# An antibody Fv against a helix-turn-helix domain

An arginine near the end of a short helix is the landmark of this site, with a glutamine beside it and a glycine-containing turn just beyond. The target is an HTH domain-containing protein from Perlabentimonas gracilis, possibly just one domain of it.

Target sequence: MILKVKDQLETLHQQIENASTGTPAQLAQRLGVTARTVRNYISQLVKLGAPVEYSRSSQTYYYKHPVALRFTFEPLNTSAQETNGGGKSLSVSRIGGGV

Starting Fv: VH: QVQLQQPGTDLVKPGASVKLSCKASGYTFTDYRMHWVKQRPGQGLEWIGNIDPSDDNINQNEKFKNKATLTVDKSSSTAYMHLSSLTSEDSAVYYCAILTPPKDYWGQGTTLTVSS VL: DIVMTQSQKFMSTSVGDRVSVTCKASQNIDSHLAWYQQKPGQSPKALIYSASYRLSGVPDRFTGSGSGTDFTLTISDVQSEDLTEYFCEQNYSTVITFGGGTKLEIK

This is the structural model for those sequences.
Amino acid sequence: MILKVKDQLETLHQQIENASTGTPAQLAQRLGVTARTVRNYISQLVKLGAPVEYSRSSQTYYYKHPVALRFTFEPLNTSAQETNGGGKSLSVSRIGGGV
Amino acid sequence: QVQLQQPGTDLVKPGASVKLSCKASGYTFTDYRMHWVKQRPGQGLEWIGNIDPSDDNINQNEKFKNKATLTVDKSSSTAYMHLSSLTSEDSAVYYCAILTPPKDYWGQGTTLTVSS
Amino acid sequence: DIVMTQSQKFMSTSVGDRVSVTCKASQNIDSHLAWYQQKPGQSPKALIYSASYRLSGVPDRFTGSGSGTDFTLTISDVQSEDLTEYFCEQNYSTVITFGGGTKLEIK
């Protein structure tokens, strides 16, 4: 199977959600990726609207407020919009609702 | 398909050096760290270290600091481990691996025998 | 270095049983623990990462639990192919260490 960025982003999300990533170097080690790849992953989460921050005192990435990360297909409605109007914060506006 | 190809066996004399290879395919070589793991016959797993192929950054078990040297050749997508001053303690299977939760990929291992 | 201890080197069990393999870290490692399976003559295979998450394709009869220093891999409804060796591994530190291994044998 091809290594997928999606699977790694889900793993990264779990660690940020738990405030347990460690430093950027430790995180690269724990994900088995390069330092460049960690930077790219964090940048991708930020571009998706994730409230990612880094705490130097706790030596971890964390979210400023709770979010969910979802990679789902949603039915198109009769309008031209590709997304539900409630938000596009990683589709994170659906915390607890995506079963 | 992600594949890590390692030679099956190598036989060397005490005091010599050997360079073990791990040829990677099926993924972007410079995106993932390459790990090396030692396993003596009938014994457990021992992590040697890993290397970041993009900048040659190495994390390594201090036990192997003066025994093993990790390098990569990006043009051939090949990782190398050089083992020096070989003794019978170095007789083992040596694996290369990509450890990227929720996935892992392992070479089949090279069986190194150090014998006079 | 962080020492990972698997106090039982051998455990006897039967197909269909429930068995638990334990692993103790010499210091707090939060949940940065993985479990590996290794069959004779084969490369290791990761089963669990971050103490409790199954890798892709791992059967749900494998469950991981614990945090801090005490960790457990539980195998429910043991199958004949599960009668092999299991290692814990920490990656809390940039220096990775493995436990000594636990071999599951048929009773």
């Amino acid at each position: 199977m091809i290594l997928k960025v999606k699977d790694q982003l889900e793993t990264l999300h779990q660690q940020i959600e738990n405030a347990s990533t460690g430093t950027p170097a430790q995180l690269a080690q724990r994900l088995g990726v390069t330092a460049r790849t960690v930077r790219n992953y964090i940048s991708q989460l930020v571009k998706l609207g994730a409230p990612v921050e880094y705490s130097r005192s706790s030596q971890t990435y964390y979210y400023k407020h709770p979010v969910a990360l979802r990679f789902t297909f949603e039915p198109l409605n009769t309008s031209a919009q590709e997304t539900n109007g409630g938000g596009k914060s990683l589709s994170v506006s659906r915390i607890g609702g995506g079963v | 398909q992600v594949q890590l190809q390692q030679p099956g066996t190598d036989l060397v004399k005490p005091g010599a050096s050997v360079k073990l290879s791990c040829k990677a395919s099926g993924y972007t070589f410079t995106d993932y760290r390459m790990h090396w793991v030692k396993q003596r016959p009938g014994q457990g797993l021992e992590w040697i270290g890993n290397i970041d192929p993009s900048d040659d950054n190495i994390n390594q078990n201090e036990k192997f600091k003066n025994k093993a040297t990790l390098t990569v050749d990006k043009s051939s997508s090949t990782a190398y481990m050089h083992l020096s001053s070989l003794t019978s303690e170095d007789s083992a299977v040596y694996y290369c691996a990509i450890l990227t939760p929720p996935k892992d990929y392992w070479g089949q291992g090279t069986t190194l025998t150090v014998s006079s | 270095d962080i020492v990972m201890t698997q106090s039982q080197k051998f455990m006897s069990t039967s197909v269909g049983d429930r068995v638990s393999v334990t692993c103790k870290a010499s210091q707090n490692i939060d949940s940065h623990l993985a479990w590996y399976q290794q069959k004779p003559g084969q490369s290791p295979k990761a089963l669990i990462y971050s103490a409790s998450y199954r890798l892709s394709g791992v059967p749900d009869r494998f469950t991981g639990s614990g945090s801090g220093t005490d960790f457990t891999l539980t195998i429910s409804d043991v199958q004949s192919e599960d009668l092999t060796e299991y290692f814990c591994e920490q990656n809390y530190s940039t220096v990775i260490t493995f436990g000594g291994g636990t071999k599951l044998e048929i009773k």

All structures here are predicted, and the binding outcomes are computed from them, not measured. H: and L: mark the binder's heavy and light chains, each numbered sequentially, and unprefixed residues belong to the target. Each mutant is compared with the parent, the best design so far.

Initially, the light chain's CDR-L1 and CDR-L3 surround Arg30, while CDR-H2 reaches Gln29. CDR-H1 follows the turn from Gly32 to Thr34, and CDR-H3 meets the first helix around Asp7.

## The light-chain side

The first mutant combines H:Tyr105Trp and L:Tyr92Phe, and its predicted hold on the target is neither tighter nor looser. H:105 makes no lasting contact in either form. L:92, in CDR-L3, hydrogen-bonds to Arg30 through its backbone, so the hydroxyl seems dispensable. The parent stays.

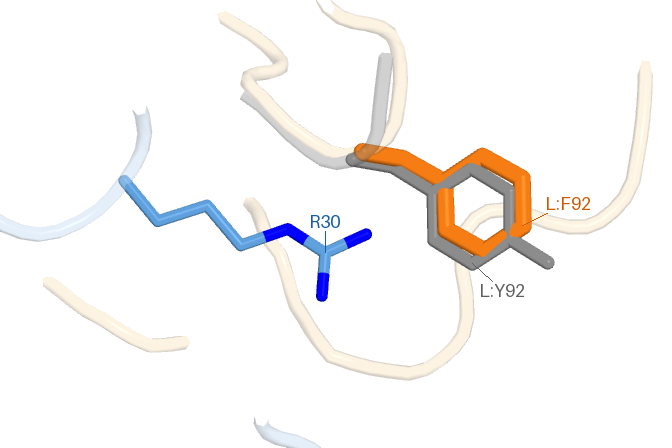
L:Tyr92Phe beside Arg30, with the old side chain gray, the new one orange and target residues blue. In every panel, a dashed line is a polar contact in that particular model; the text goes by what most predictions agree on, which may be fewer bonds.

With L:Tyr49Asn in place, the binder is expected to bind worse. This framework tyrosine only grazes Thr11 and Gln14, and the mutant cannot be placed reliably. The ring may support neighboring loops, though such faint contacts do not explain the loss. The tyrosine is kept.

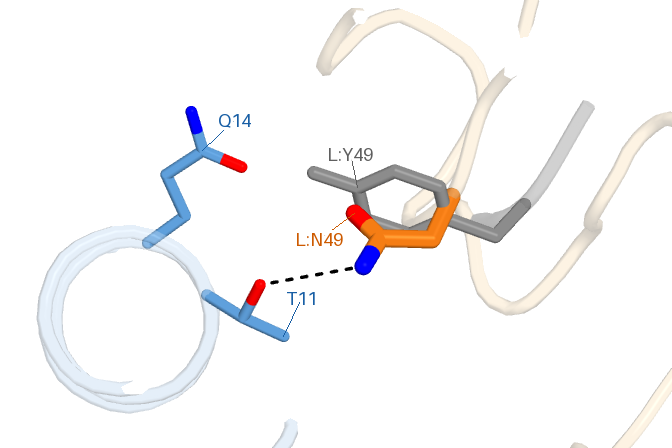
L:Tyr49Asn with Thr11 and Gln14.

## The heavy-chain loops and the turn

The H:Ser54Glu mutant shows improved predicted binding. In CDR-H2, serine merely brushes Thr34, whereas glutamate lies against both Thr34 and Arg36, and H:Pro53 now meets Thr34 too. Longer reach and a negative charge near arginine plausibly help, although no salt bridge appears. This becomes the parent.

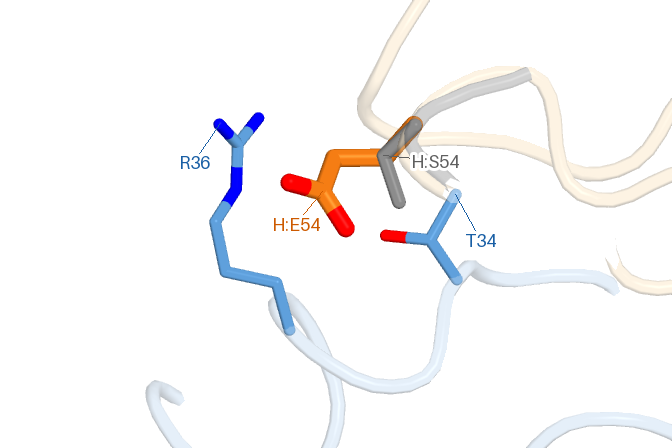
H:Ser54Glu with Thr34 and Arg36.

H:Arg33Gly with H:Thr100Ser is probably neutral in the model. Glycine in CDR-H1 gives up packing against Gly32 and Val33 but retains the backbone hydrogen bond to Gly32. Serine in CDR-H3 turns glancing contacts into hydrogen bonds with Lys4, Gln8 and the Leu31 backbone. Gains and losses may cancel, and neither mutation is kept.

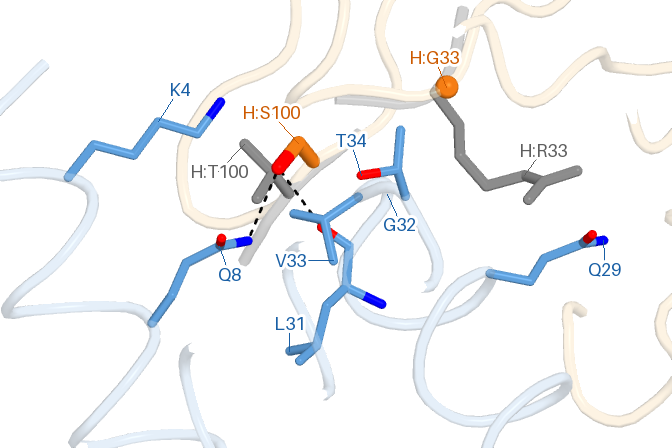
H:Thr100Ser and H:Arg33Gly among Lys4, Gln8 and the stretch from Gln29 to Thr34.

H:Pro102Asp makes the predicted hold much looser. This CDR-H3 proline rests against Asp7, and the mutant has no dependable placement. Aspartate would bring like charges together and relax a rigid loop, either of which could hurt. Proline stays.

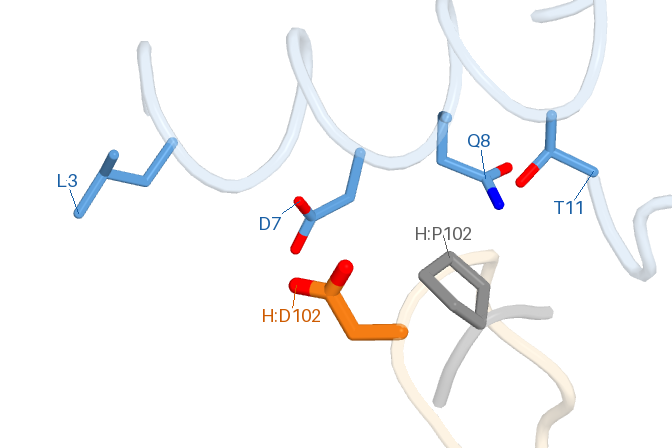
H:Pro102Asp laid onto the parent's pose, near Asp7, Gln8 and Thr11.

Carrying H:Asp55Gly and H:Asn59Tyr in CDR-H2, the binder is expected to bind far worse. H:55 loses a light touch on Ala35, and H:59 trades its hydrogen bond to Gln29 for packing. Further off, H:Thr30 loses its bonds to Thr34 and Arg36, and H:Asp31 its backbone pairing with Thr34. This mutant alone cannot apportion blame, and it is dropped.

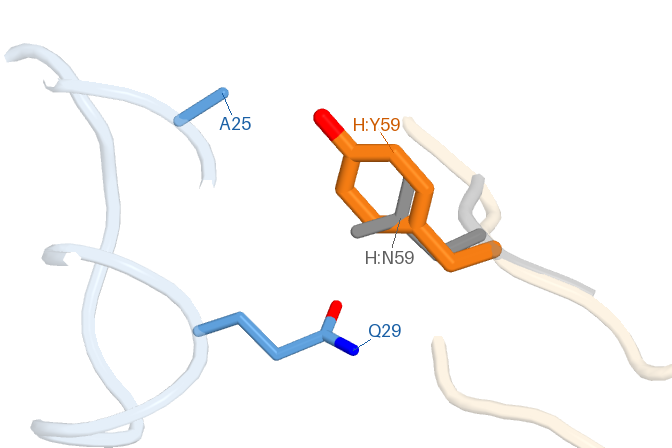
H:Asn59Tyr with Ala25 and Gln29.

The H:Tyr32Ile and H:Asp55Gly mutant shows greatly reduced predicted binding and is set aside. The CDR-H1 tyrosine sits against Val33, while isoleucine only skims it, Gly32 and Gln8. H:Pro53 leaves Thr34, and H:Thr30 again loses its bonds. Since both mutants with glycine at H:55 share that last loss, the aspartate may help organize these loops, though it is never changed alone.

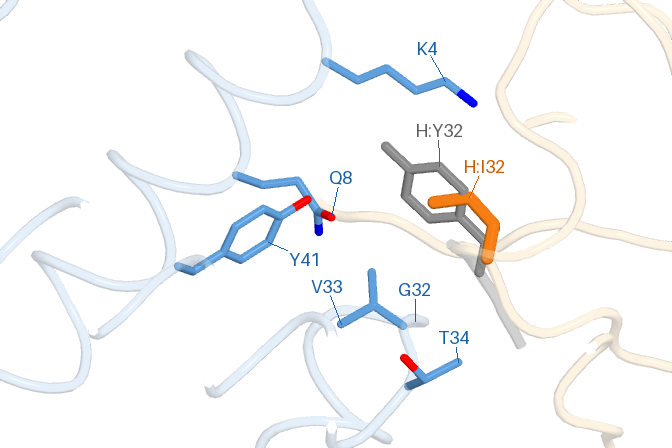
H:Tyr32Ile near Lys4, Gln8, Val33 and Tyr41.

## Around Arg30 and Gly32

H:Tyr32His with L:Asn91Asp probably gives a far worse binder, according to the model. The Fv adopts a different pose: H:32 moves from Val33 to Asn18 and Ala19, and L:91 abandons Arg30 for faint contacts around Arg56. An acid near Arg30 looks attractive on paper, but this pair does not preserve the site and is discarded.

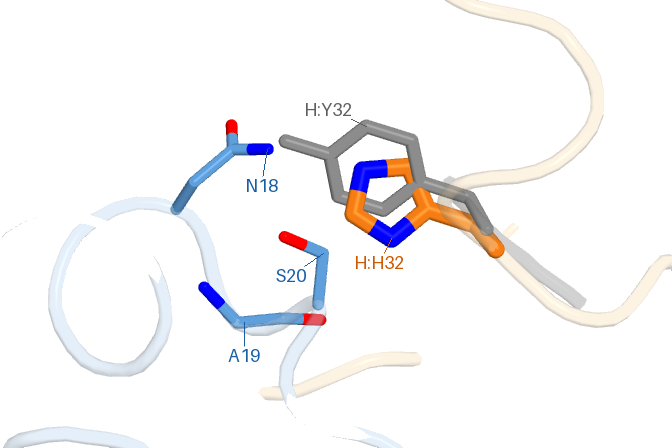
H:Tyr32His with Asn18, Ala19 and Ser20, the parent laid onto the new pose.

L:Tyr92Leu loosens the predicted hold sharply and is not kept. The backbone bond to Arg30 survives, so the contacts offer no explanation. Because phenylalanine was tolerated, an aromatic ring may be needed to shape CDR-L3.

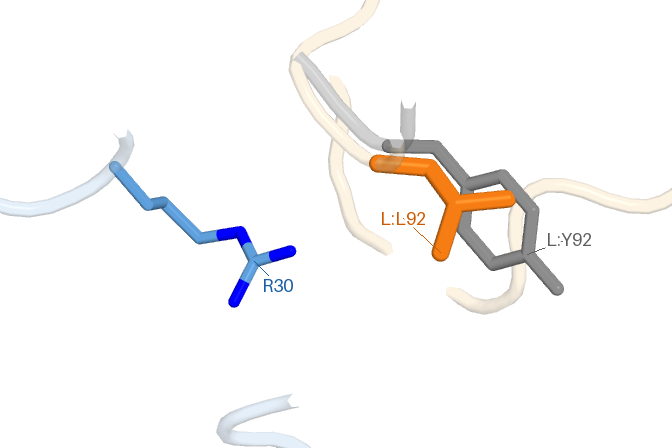
L:Tyr92Leu beside Arg30.

With H:Tyr32His, H:Arg33Asn, L:His32Asp and L:Ile96Leu together, the binder is expected to bind far worse. In the parent, the heavy-chain pair covers Gly32 and Val33, L:His32 bonds to Ser20 and Arg30, and L:Ile96 brushes Gln29. No trustworthy pose emerges, so no single cause can be identified. The parent stands.

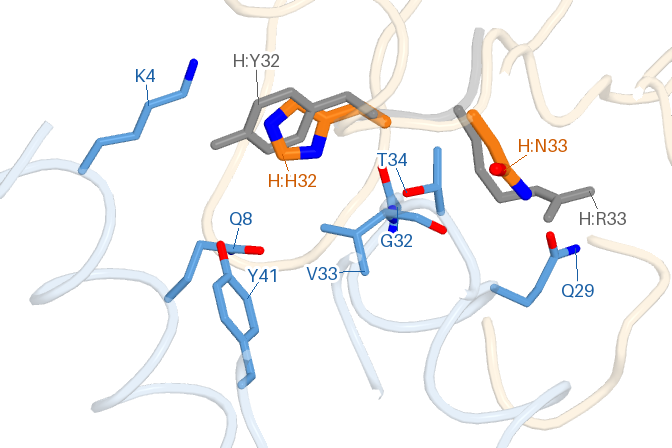
H:Arg33Asn and H:Tyr32His laid onto the parent's pose, near Gln29, Gly32 and Val33.

The H:Tyr27Trp and L:His32Trp mutant shows reduced predicted binding. H:27 loses a marginal contact with Lys4. In CDR-L1, tryptophan leans on Gln15 and Arg30 but lacks histidine's hydrogen bonds to Arg30 and the Ser20 backbone. Losing those bonds is a plausible cause, though not an isolated one. Both mutations are dropped.

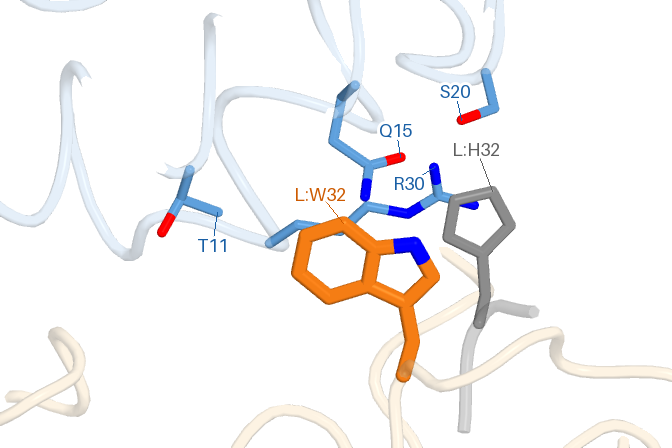
L:His32Trp with Thr11, Gln15, Ser20 and Arg30.

H:Arg33Gln is probably a neutral change for predicted binding. Glutamine preserves the backbone bond to Gly32 and the packing on the turn, and adds a bond to the Val33 backbone. As with glycine, the main chain seems to matter more than the charge. Arginine remains.

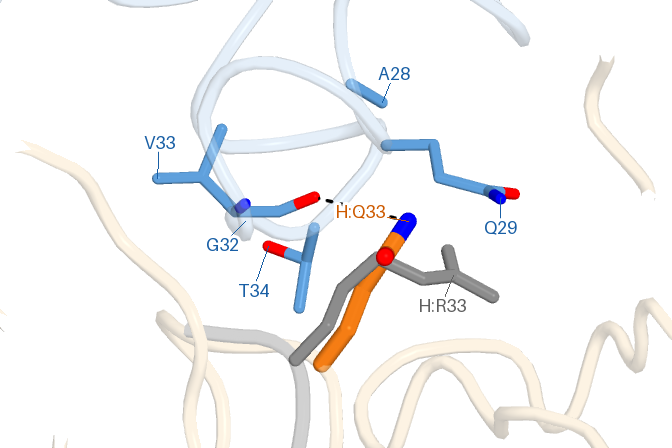
H:Arg33Gln with Ala28, Gln29 and the turn from Gly32 to Thr34.

Combining H:Lys103Ser and L:Asn91Arg tightens the predicted hold. H:103 surrenders its salt bridge with Asp7. L:Arg91 retains asparagine's contacts with Arg30 and adds hydrogen bonds to the backbone of Gln29 and Arg30. Carbonyls exposed at a helix end suit a positive donor, which could explain an arginine sitting beside another arginine. The credit cannot be divided, and both mutations enter the parent.

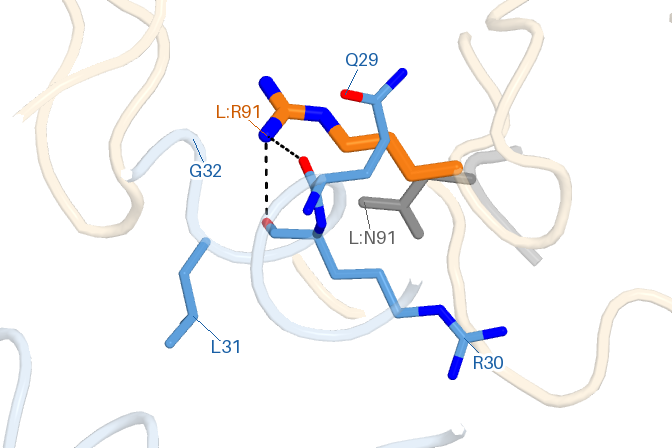
L:Asn91Arg with Gln29, Arg30, Leu31 and Gly32.

## The first helix, Thr34 and Gln29

With H:Asp31Asn and L:Tyr49Ser, the binder is expected to bind worse. H:31 keeps its backbone pairing with Thr34 and its bond to Thr37, but loses a further bond to Thr34 and its negative charge near Arg36. L:49 no longer reaches Thr11, echoing the earlier removal of this ring. Either could contribute, and neither is kept.

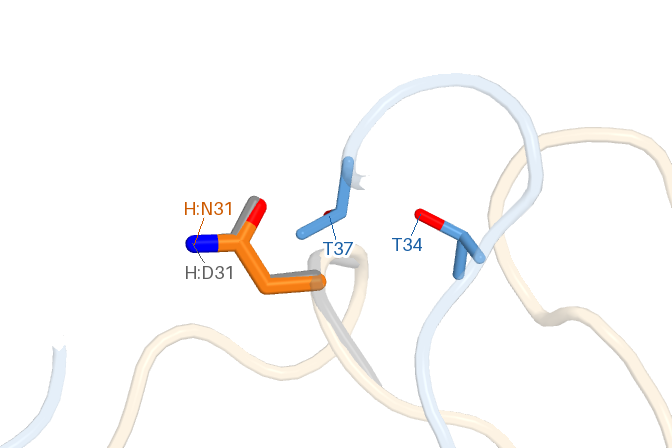
H:Asp31Asn with Thr34 and Thr37.

The H:Leu99Ile mutant shows reduced predicted binding, so leucine stays. Both side chains only graze Leu31 and Gly32, leaving the result unexplained by contacts. Branching nearer the backbone might disturb CDR-H3.

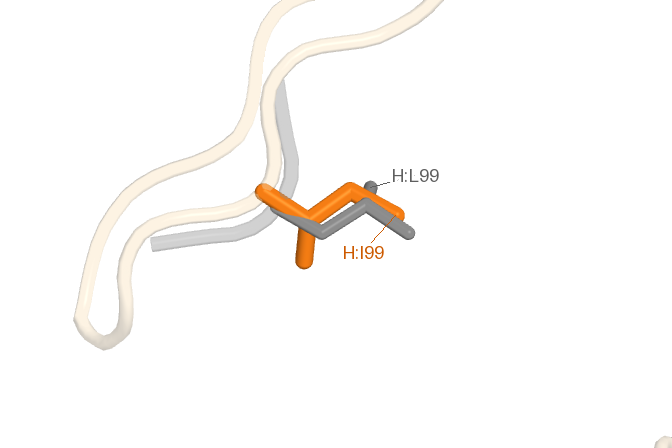
H:Leu99Ile, with no target residue close enough to be drawn.

H:Asn59Tyr, L:Tyr53Phe, L:Leu55Ala and L:Ser56Arg together probably make a better binder in the model. In CDR-L2, L:Arg56 forms a salt bridge with Asp7 where serine had no steady contact, L:Phe53 still rests on Gln14, and L:55 stays clear of the target. H:Tyr59 lies against Gln29 without asparagine's hydrogen bond, while H:Arg33 gains one there and H:Thr100 bonds to Lys4.

Giving Asp7 a positive partner again is an appealing but unisolated explanation. Tyrosine at H:59 is evidently acceptable here, which adds to the suspicion of H:Asp55Gly. All four mutations are carried forward.

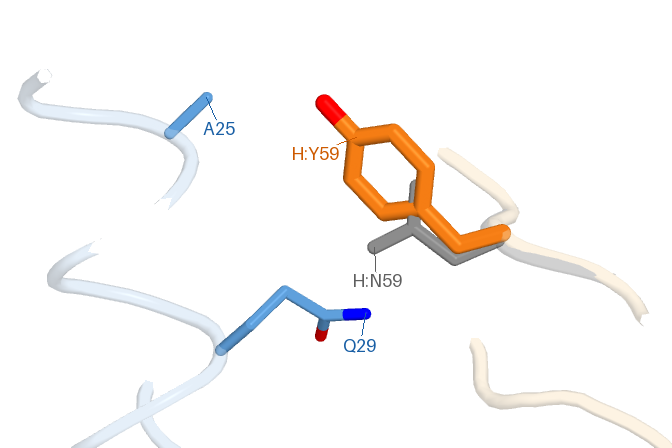
H:Asn59Tyr with Ala25 and Gln29.

H:Asn50Leu makes the predicted hold far looser. This CDR-H2 asparagine hydrogen-bonds to Gln29, which leucine hardly reaches. H:Arg33 also leaves Gln29, shifting toward Ala28 and the Val33 backbone. The glutamine's amide appears to need a polar partner here, and asparagine is retained.

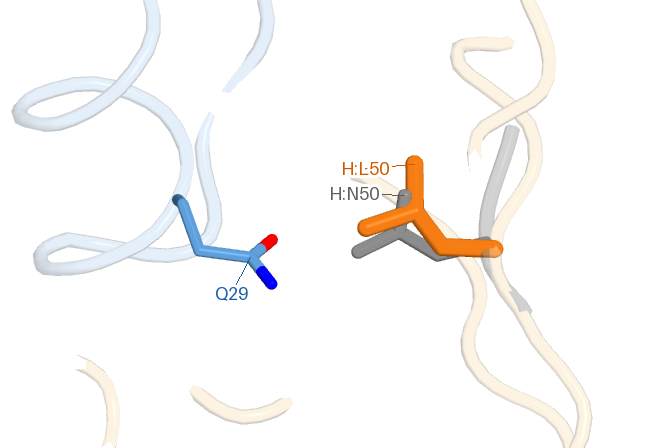
H:Asn50Leu beside Gln29.

## What the target wants

The best design carries H:Ser54Glu, H:Asn59Tyr, H:Lys103Ser, L:Tyr53Phe, L:Leu55Ala, L:Ser56Arg and L:Asn91Arg. It is predicted to bind far better than the starting Fv, with a confidently modelled interface.

Final Fv: VH: QVQLQQPGTDLVKPGASVKLSCKASGYTFTDYRMHWVKQRPGQGLEWIGNIDPEDDNIYQNEKFKNKATLTVDKSSSTAYMHLSSLTSEDSAVYYCAILTPPSDYWGQGTTLTVSS VL: DIVMTQSQKFMSTSVGDRVSVTCKASQNIDSHLAWYQQKPGQSPKALIYSASFRARGVPDRFTGSGSGTDFTLTISDVQSEDLTEYFCEQRYSTVITFGGGTKLEIK

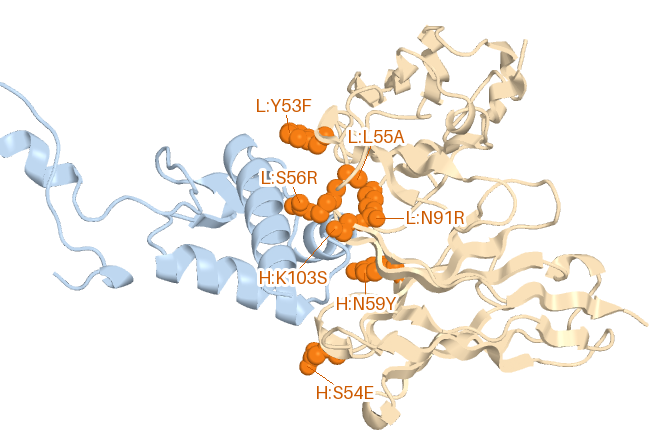
The final complex, with the target pale blue, the binder pale orange and side chains that differ from the start as orange spheres.

The predictions favor polar partners around Gln29 and Arg30, most clearly asparagine at H:50. Histidine at L:32 and arginine at L:91 also fit, though their evidence comes from combined mutations. Along the turn, they favor preserving the backbone bonds of H:30, H:31 and H:33, with tyrosine at H:32 against Val33 and glutamate at H:54 beside Thr34 and Arg36. Near Asp7, they favor proline at H:102 and, less certainly, a positive side chain such as L:Arg56.

Modest contacts do not make a position free to change: the predictions also favor an aromatic at L:92, tyrosine at L:49 and leucine at H:99. They argue against an acid at H:102, leucine in place of the polar H:50, and probably glycine at H:55.